Mutating a minibinder against a Prunus topoisomerase 6 subunit A-like protein

The binder covers a surface of Prunus DNA topoisomerase 6 subunit A-like isoform X2 made of exposed strands, their connecting loops and neighbouring helices, where hydrophobic side chains lie among charged ones. All structures and binding effects here are computed, and only experiments could confirm them.

Target sequence, possibly a single domain: MGSIAGDLRFRYEGSMMHLTPFPVLLGIPLEIEYVSDMESKAKYILLCGNQSGFIELAKDKVDDTFSCILVHTEEPATYWAVDFVKKMKEDLGLPVLAVGDSSPLAVKSFSHFVAGGCDIKWLGLRPSDLESTGLSEGCMLAMRKADLELAQQLLEEDIVKKKPEWVKELKIMVNNQRKVEIEALSSIAWYFFPRDYLPRKMTQQDWI

Starting 70-residue binder: LGTLDPDVTYEEIGRDTFIDDKGNDVTVIELERLGGPHPVIIPITITTITDSRGETTTPTTVQPRRKKRQ

Predicted complex (target, then binder):
Amino acid sequence: MGSIAGDLRFRYEGSMMHLTPFPVLLGIPLEIEYVSDMESKAKYILLCGNQSGFIELAKDKVDDTFSCILVHTEEPATYWAVDFVKKMKEDLGLPVLAVGDSSPLAVKSFSHFVAGGCDIKWLGLRPSDLESTGLSEGCMLAMRKADLELAQQLLEEDIVKKKPEWVKELKIMVNNQRKVEIEALSSIAWYFFPRDYLPRKMTQQDWI
Amino acid sequence: LGTLDPDVTYEEIGRDTFIDDKGNDVTVIELERLGGPHPVIIPITITTITDSRGETTTPTTVQPRRKKRQ
């Protein structure tokens, strides 16, 4: 089930739904045809496929600080989650940013949105920026055979090929044979992801 | 829950508890919105998440959906 935090209102089957502050979240409706009158003051939609990362962002009020709607979806996202995020993008006129693990599965989830007609910008985690974070090799996971196969499959997909910076990141991931979960950033400091990594990316508009 | 319309009556029609794939305690309470033109089901999911420092957070997710017709 997908979850949403931040400033979002819409009508569902006649009644207005609106978010209250975290820890209350909105679940993504299955029946998009009953959703109308979508409104938000946000400037971005920020997808996070990692549940703990999403909760950290919501707890630290990243949605308020960076005027974004935080969205959590499974990896890969369900078709109704993709459809709902696409509707948010179209109805609100907002760009969609994505952050997830540095892993082939996260990139597959990003490509799934693009294939569904919802273009996104990959904010992180990216292999290319992990050295500058100070993360040690011991905090990284080895890629399994299935991870390597998925990365090689992604490099052949037309959707990914049209994004040369995504291809570059995937090739680094394959060369290193490492994946990094958002949770691993806590080894630097318990607050590193929501208070250092994510804010730096947002302020520098560091997404591809 | 401030996401629910205060002028509408809700009836609890189901409740379940389980451990999810990440080891979190989950409670799902299903409410039915009464008095509308079509039945709407509102699952309320309460998840207890414990971080690496042992601190817990209990997010509550509210998801409207329409009851499917047979």
């Amino acid at each position: 089930m997908g979850s949403i935090a931040g400033d979002l209102r819409f009508r569902y089957e006649g009644s207005m739904m609106h978010l209250t502050p975290f820890p209350v979240l909105l679940g993504i409706p299955l029946e998009i045809e009953y959703v109308s009158d979508m409104e938000s003051k946000a400037k971005y939609i920020l997808l996070c496929g990692n549940q703990s990362g999403f909760i950290e962002l919501a707890k630290d009020k990243v949605d308020d600080t960076f005027s974004c709607i935080l969205v959590h979806t499974e990896e890969p996202a369900t078709y109704w989650a993709v459809d709902f995020v696409k509707k948010m993008k179209e109805d609100l006129g907002l760009p969609v940013l994505a952050v997830g693990d540095s892993s082939p599965l996260a990139v597959k989830s990003f490509s799934h949105f693009v294939a569904g007609g919802c273009d996104i910008k990959w904010l992180g985690l990216r292999p290319s920026d992990l050295e500058s974070t100070g993360l040690s090799e011991g905090c990284m996971l080895a890629m399994r055979k299935a991870d390597l196969e998925l990365a090689q499959q992604l490099l052949e997909e037309d959707i990914v090929k049209k994004k040369p910076e995504w291809v570059k990141e995937l090739k680094i991931m394959v060369n290193n044979q490492r994946k990094v979960e958002i949770e691993a950033l806590s080894s630097i400091a318990w607050y590193f992801f929501p208070r250092d990594y994510l804010p730096r990316k947002m302020t520098q508009q560091d997404w591809i | 829950l401030g996401t629910l319309d205060p002028d509408v009556t809700y009836e609890e029609i189901g409740r379940d508890t389980f451990i999810d794939d990440k080891g979190n305690d989950v409670t799902v309470i299903e409410l039915e919105r009464l008095g509308g033109p079509h039945p709407v089901i509102i699952p309320i999911t309460i998840t207890t998440i414990t971080d690496s420092r042992g601190e817990t957070t209990t997010p509550t997710t509210v998801q409207p959906r329409r009851k499917k017709r047979q």

The binder's fourth strand pairs with the target backbone at P23, L25 and G27. Each round mutates the running best, initially this starting design.

Round 1. If the binder takes on R53H and R65K, its predicted engagement is preserved. Histidine rests against target W190 as arginine did, and loop position 65 still only grazes target Y12 and E31. Neither mutation is kept.

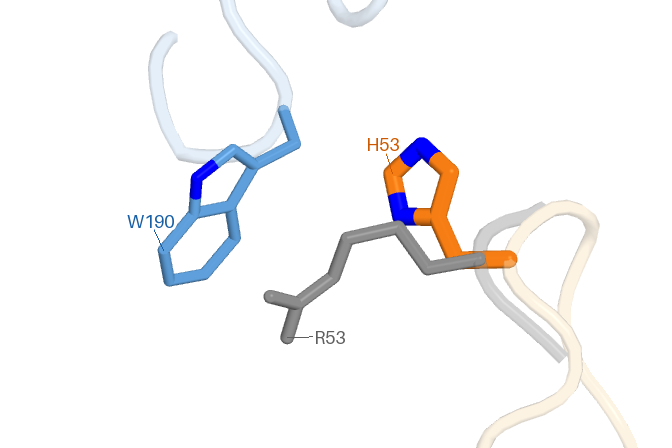
R53H beside target W190, with the old side chain gray, the new one orange and target residues blue. Only one of the repeated predictions is pictured each time, with dashes for its possible hydrogen bonds; the discussion ignores those that don't recur across predictions.

Round 2. The T57Y and T61N variant is predicted to bind far worse. In the fourth strand, T57 originally touches target F22 and I55 and hydrogen-bonds to K59, while T61 touches target M1 and L25. The variant cannot be placed reliably, so its contacts are unknown.

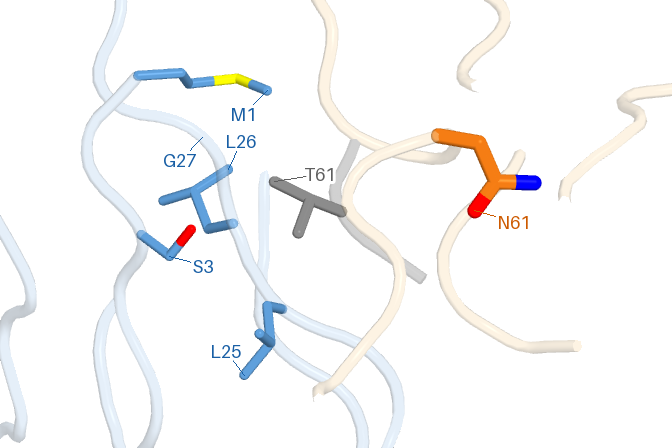
T61N, laid onto the earlier pose, with target M1, S3 and L25.

Round 3. Modelling R53F with T57D suggests much poorer binding, again without a trustworthy pose. Loop residue R53 had leaned on target W190. Aspartate may suit the hydrophobic target F22 and I55 less than threonine does, but neither mutation is tested alone.

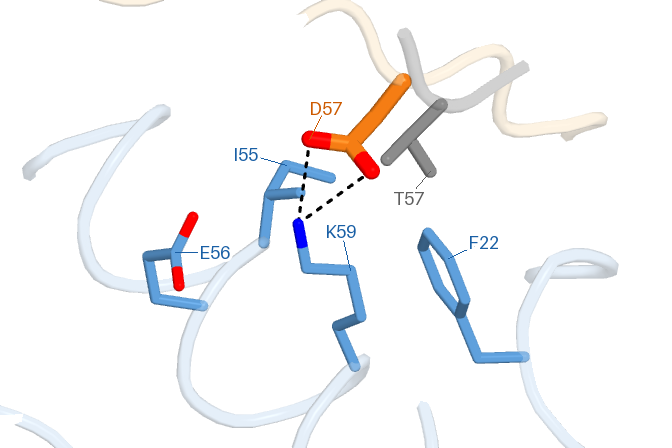
T57D with target F22, I55, E56 and K59.

Round 4. The K22R and H38N mutant is classed as neutral for predicted affinity. These loop positions go from glancing contacts to hydrogen bonds with target Q51 and E13 respectively, while the fourth strand loses some packing. The starting design remains the running best.

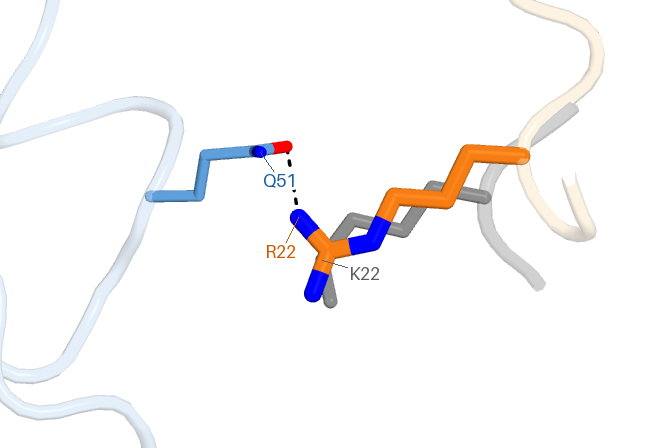
K22R beside target Q51.

Round 5. With G2A and Q63M, engagement is expected to stay about the same. Alanine trades a backbone hydrogen bond to target H18 for contact with T20. Methionine stays against target G27 and I28 but loses M1 and the hydrogen bond to I28. Neither is kept.

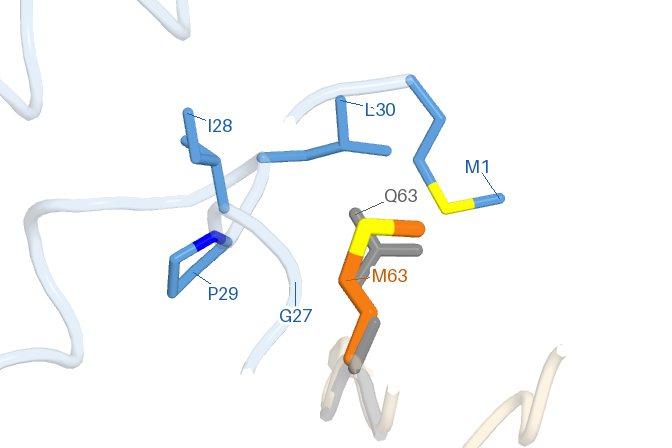
Q63M with target M1, G27 and I28.

Round 6. The G36K and P59I variant is predicted to bind better and becomes the running best. Isoleucine adds target F22 to proline's contacts with L25 and I55, while the loop lysine merely brushes target S15. Isoleucine suits strands and hydrophobic patches, making it the likelier contributor, though the pair is never separated.

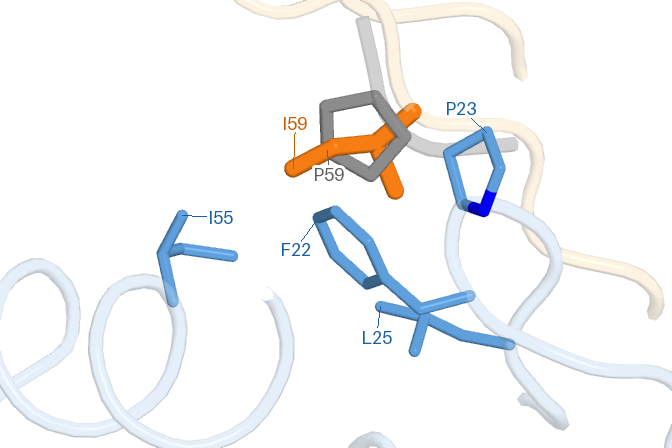
P59I with target F22, P23, L25 and I55.

Round 7. Modelling G2N with I59M suggests poorer binding. Asparagine gains a backbone hydrogen bond to target H18, but neighbouring binder T3 loses its bond to target T20. Methionine touches the same residues as isoleucine, so its flexibility or the altered N-terminal loop could be responsible.

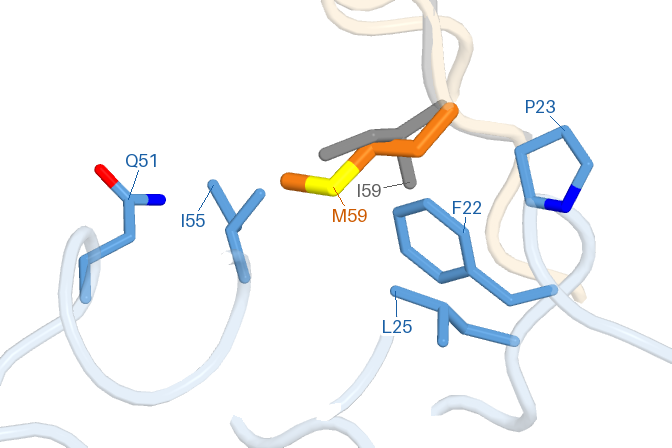
I59M with target F22, L25 and I55.

Round 8. The V62I and Q63L mutant is classed as reducing predicted affinity. Isoleucine keeps the strand pairing and adds contact with target V24. Leucine cannot supply glutamine's hydrogen bond to the target I28 backbone, but round 5 tolerates that loss, so it is an incomplete explanation.

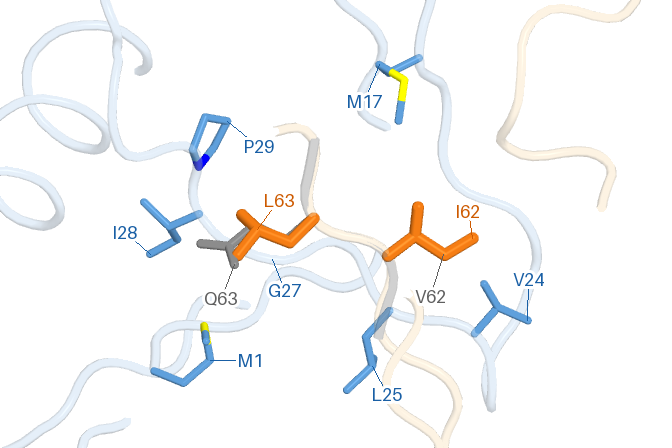
V62I and Q63L with target V24, L25, G27 and I28.

Round 9. If the binder takes on N24Y and T61I, its predicted engagement is enhanced, and both carry forward. Position 24, in the second strand, makes no lasting contact before or after. Position 61 moves from target L25 to M1, while binder L4 and D5 engage target M17 and M16. These gains may outweigh contacts lost elsewhere, though neither mutation can be credited alone.

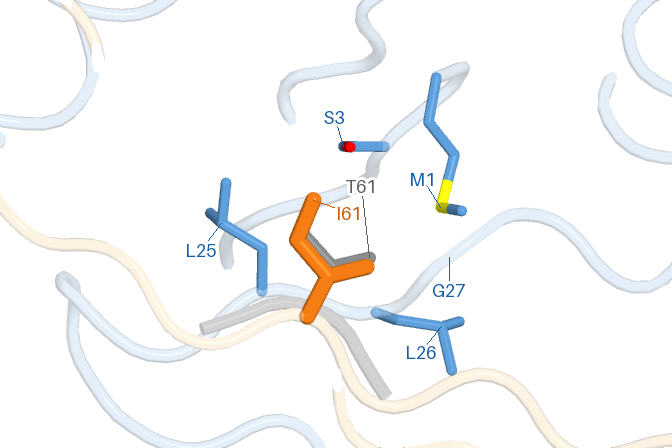
T61I with target M1, S3 and L25.

Round 10. The R66S variant is predicted to bind better and becomes the running best. This loop position gives up a salt bridge to target E13 and a hydrogen bond to Y34, but still touches Y34, and its backbone bonds to target Y12 and E31. Binder R33 now pairs with target E13, and binder H38 meets target Y34, suggesting that the smaller serine makes room for them.

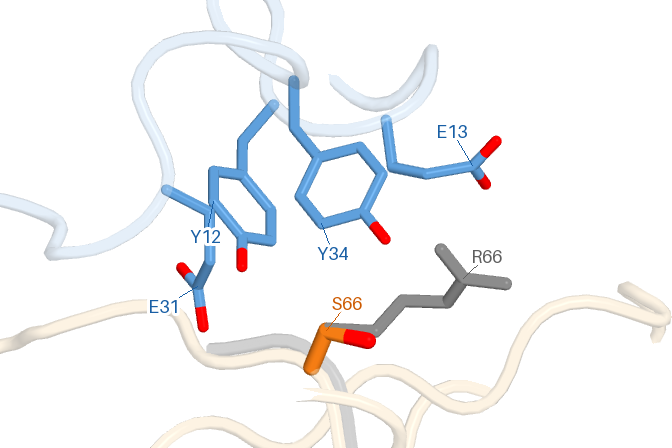
R66S with target Y12, E13, E31 and Y34.

Round 11. Modelling T3I with S66R suggests poorer binding. Isoleucine exchanges a hydrogen bond to target T20 for packing against H18, L19 and L26. Arginine reclaims target E13 and Y34 at the expense of binder R33 and H38, so undoing round 10 plausibly contributes.

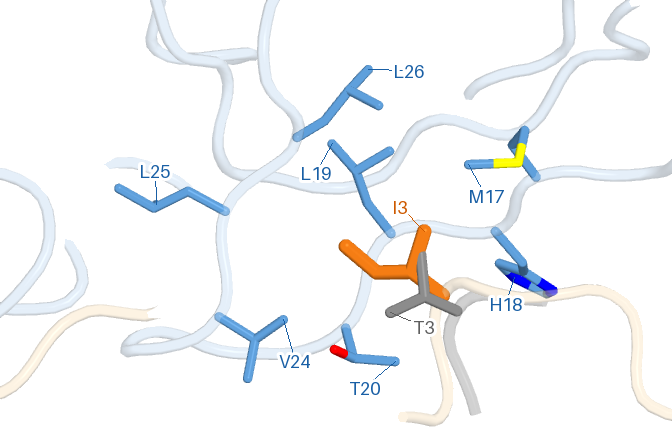
T3I with target H18, L19, T20 and L26.

Round 12. The I49Q mutant is classed as greatly reducing predicted affinity. This third-strand position still touches target I55 and gains a hydrogen bond to Q51. A polar amide probably suits that hydrophobic helix contact poorly, although the distant salt bridge from binder R33 also disappears.

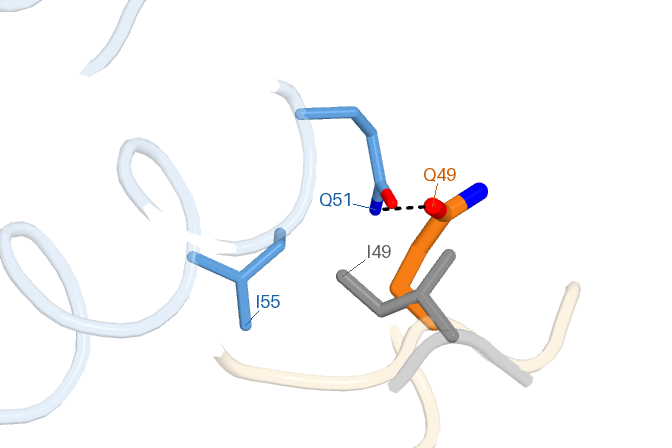
I49Q beside target Q51 and I55.

Round 13. With R65Y and S66R, engagement is expected to be severely impaired. Tyrosine presses against target Y12 and E13, where arginine made little contact, and position 66 lets go. The pose shifts and binder T3 and L4 lose their contacts, which may cost more than tyrosine adds.

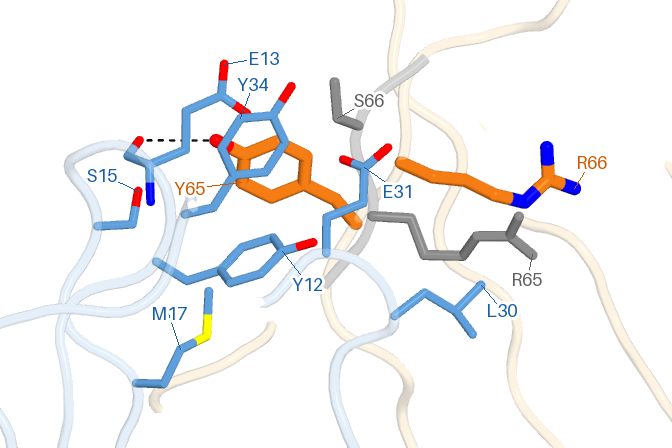
R65Y and S66R with target Y12, E13, E31 and Y34.

Round 14. The G2S and H38E variant is predicted to bind worse. Position 2 still only skims target H18 and T20. Glutamate loses histidine's contacts with target Y34 and brings negative charge near target E13. Repulsion is plausible, but this pair cannot establish that glutamate causes the decline.

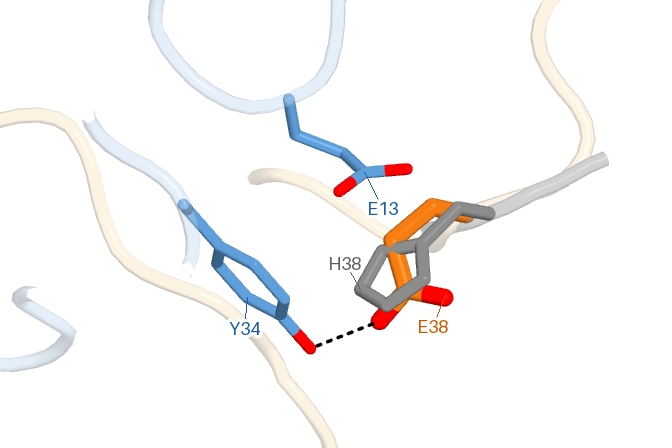
H38E beside target E13 and Y34.

Round 15. Modelling R65Y with Q70R suggests much poorer binding. Tyrosine hardly reaches target Y12 and E31, and the terminal residue stays free of stable contacts. Binder H38 loses its packing against target Y34, but the contacts do not explain so large a drop.

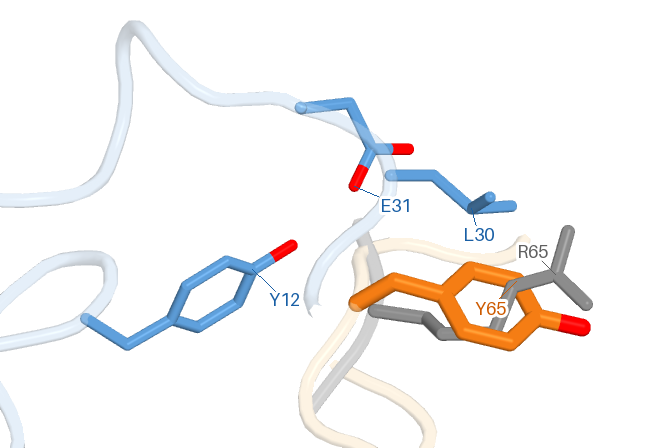
R65Y with target Y12, L30 and E31.

Round 16. The G2S mutant is classed as greatly reducing predicted affinity. Serine gains a backbone hydrogen bond to target H18, yet binder R33 loses its salt bridge and H38 its packing on target Y34. The loop may benefit from glycine's flexibility, though local contacts reveal no cause. Since G2S fares worse alone than with H38E, round 14 is weak evidence against glutamate.

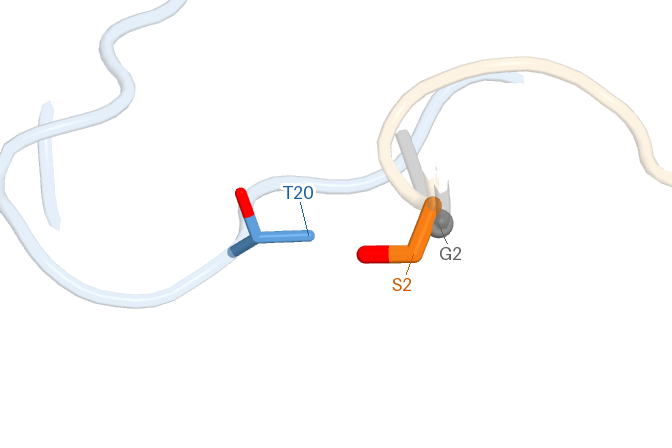
G2S beside target T20.

Round 17. If the binder takes on G2S and S66R, its predicted engagement is severely impaired. Serine only skims target H18 and T20, while arginine again takes over target E13 and Y34 contacts from binder R33 and H38. This agrees with the single mutations in rounds 10 and 16.

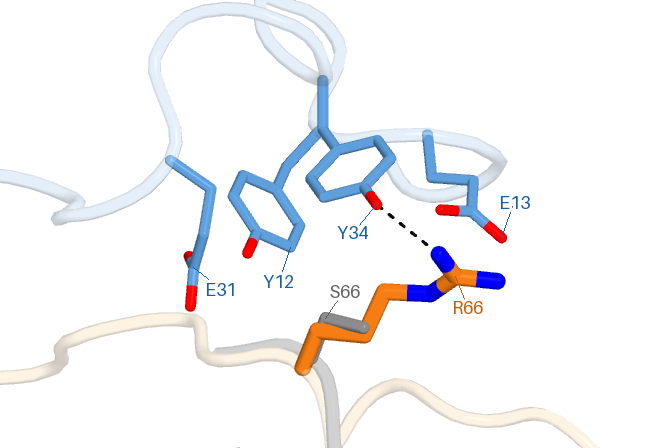
S66R with target Y12, E13, E31 and Y34.

The best design overall comes from round 10, carries N24Y, G36K, P59I, T61I and R66S, and is predicted to bind far better than the start.

Final sequence: LGTLDPDVTYEEIGRDTFIDDKGYDVTVIELERLGKPHPVIIPITITTITDSRGETTTITIVQPRSKKRQ

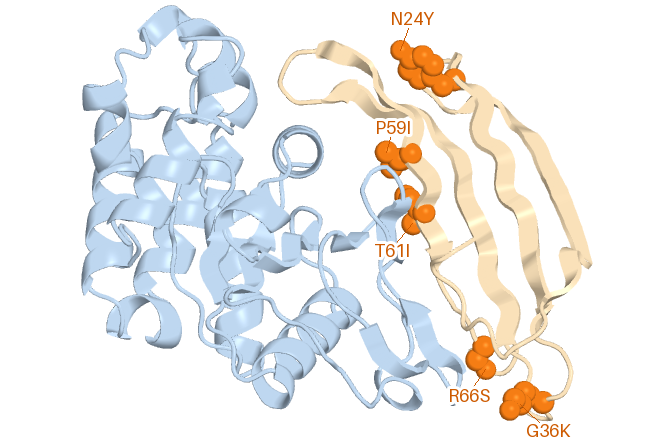
The final complex, with the target pale blue, the binder pale orange and side chains that differ from the start as orange spheres.

Against this target, the predictions favor a binder strand that pairs through T60 and V62 with target P23, L25 and G27. Branched side chains surround that pairing: binder T57 and I59 against target F22, binder I61 against target M1, and binder I49 against target I55. Of these, only I49 is tested alone, and the hydrophobic residue is strongly preferred to glutamine.

Around target E13 and Y34, the predictions favor a small serine at binder position 66, with R33 and H38 supplying the polar side-chain contacts. At the N-terminus they favor keeping glycine at position 2, beside the backbone bonds from binder T3 and D5 to target H18 and M16. They disfavor serine at 2, glutamine at 49 and arginine at 66 and, on evidence from paired mutations only, tyrosine at 65 and tyrosine or aspartate at 57. An added hydrogen bond is no assurance of better predicted binding, so each mutation needs judging across the whole interface.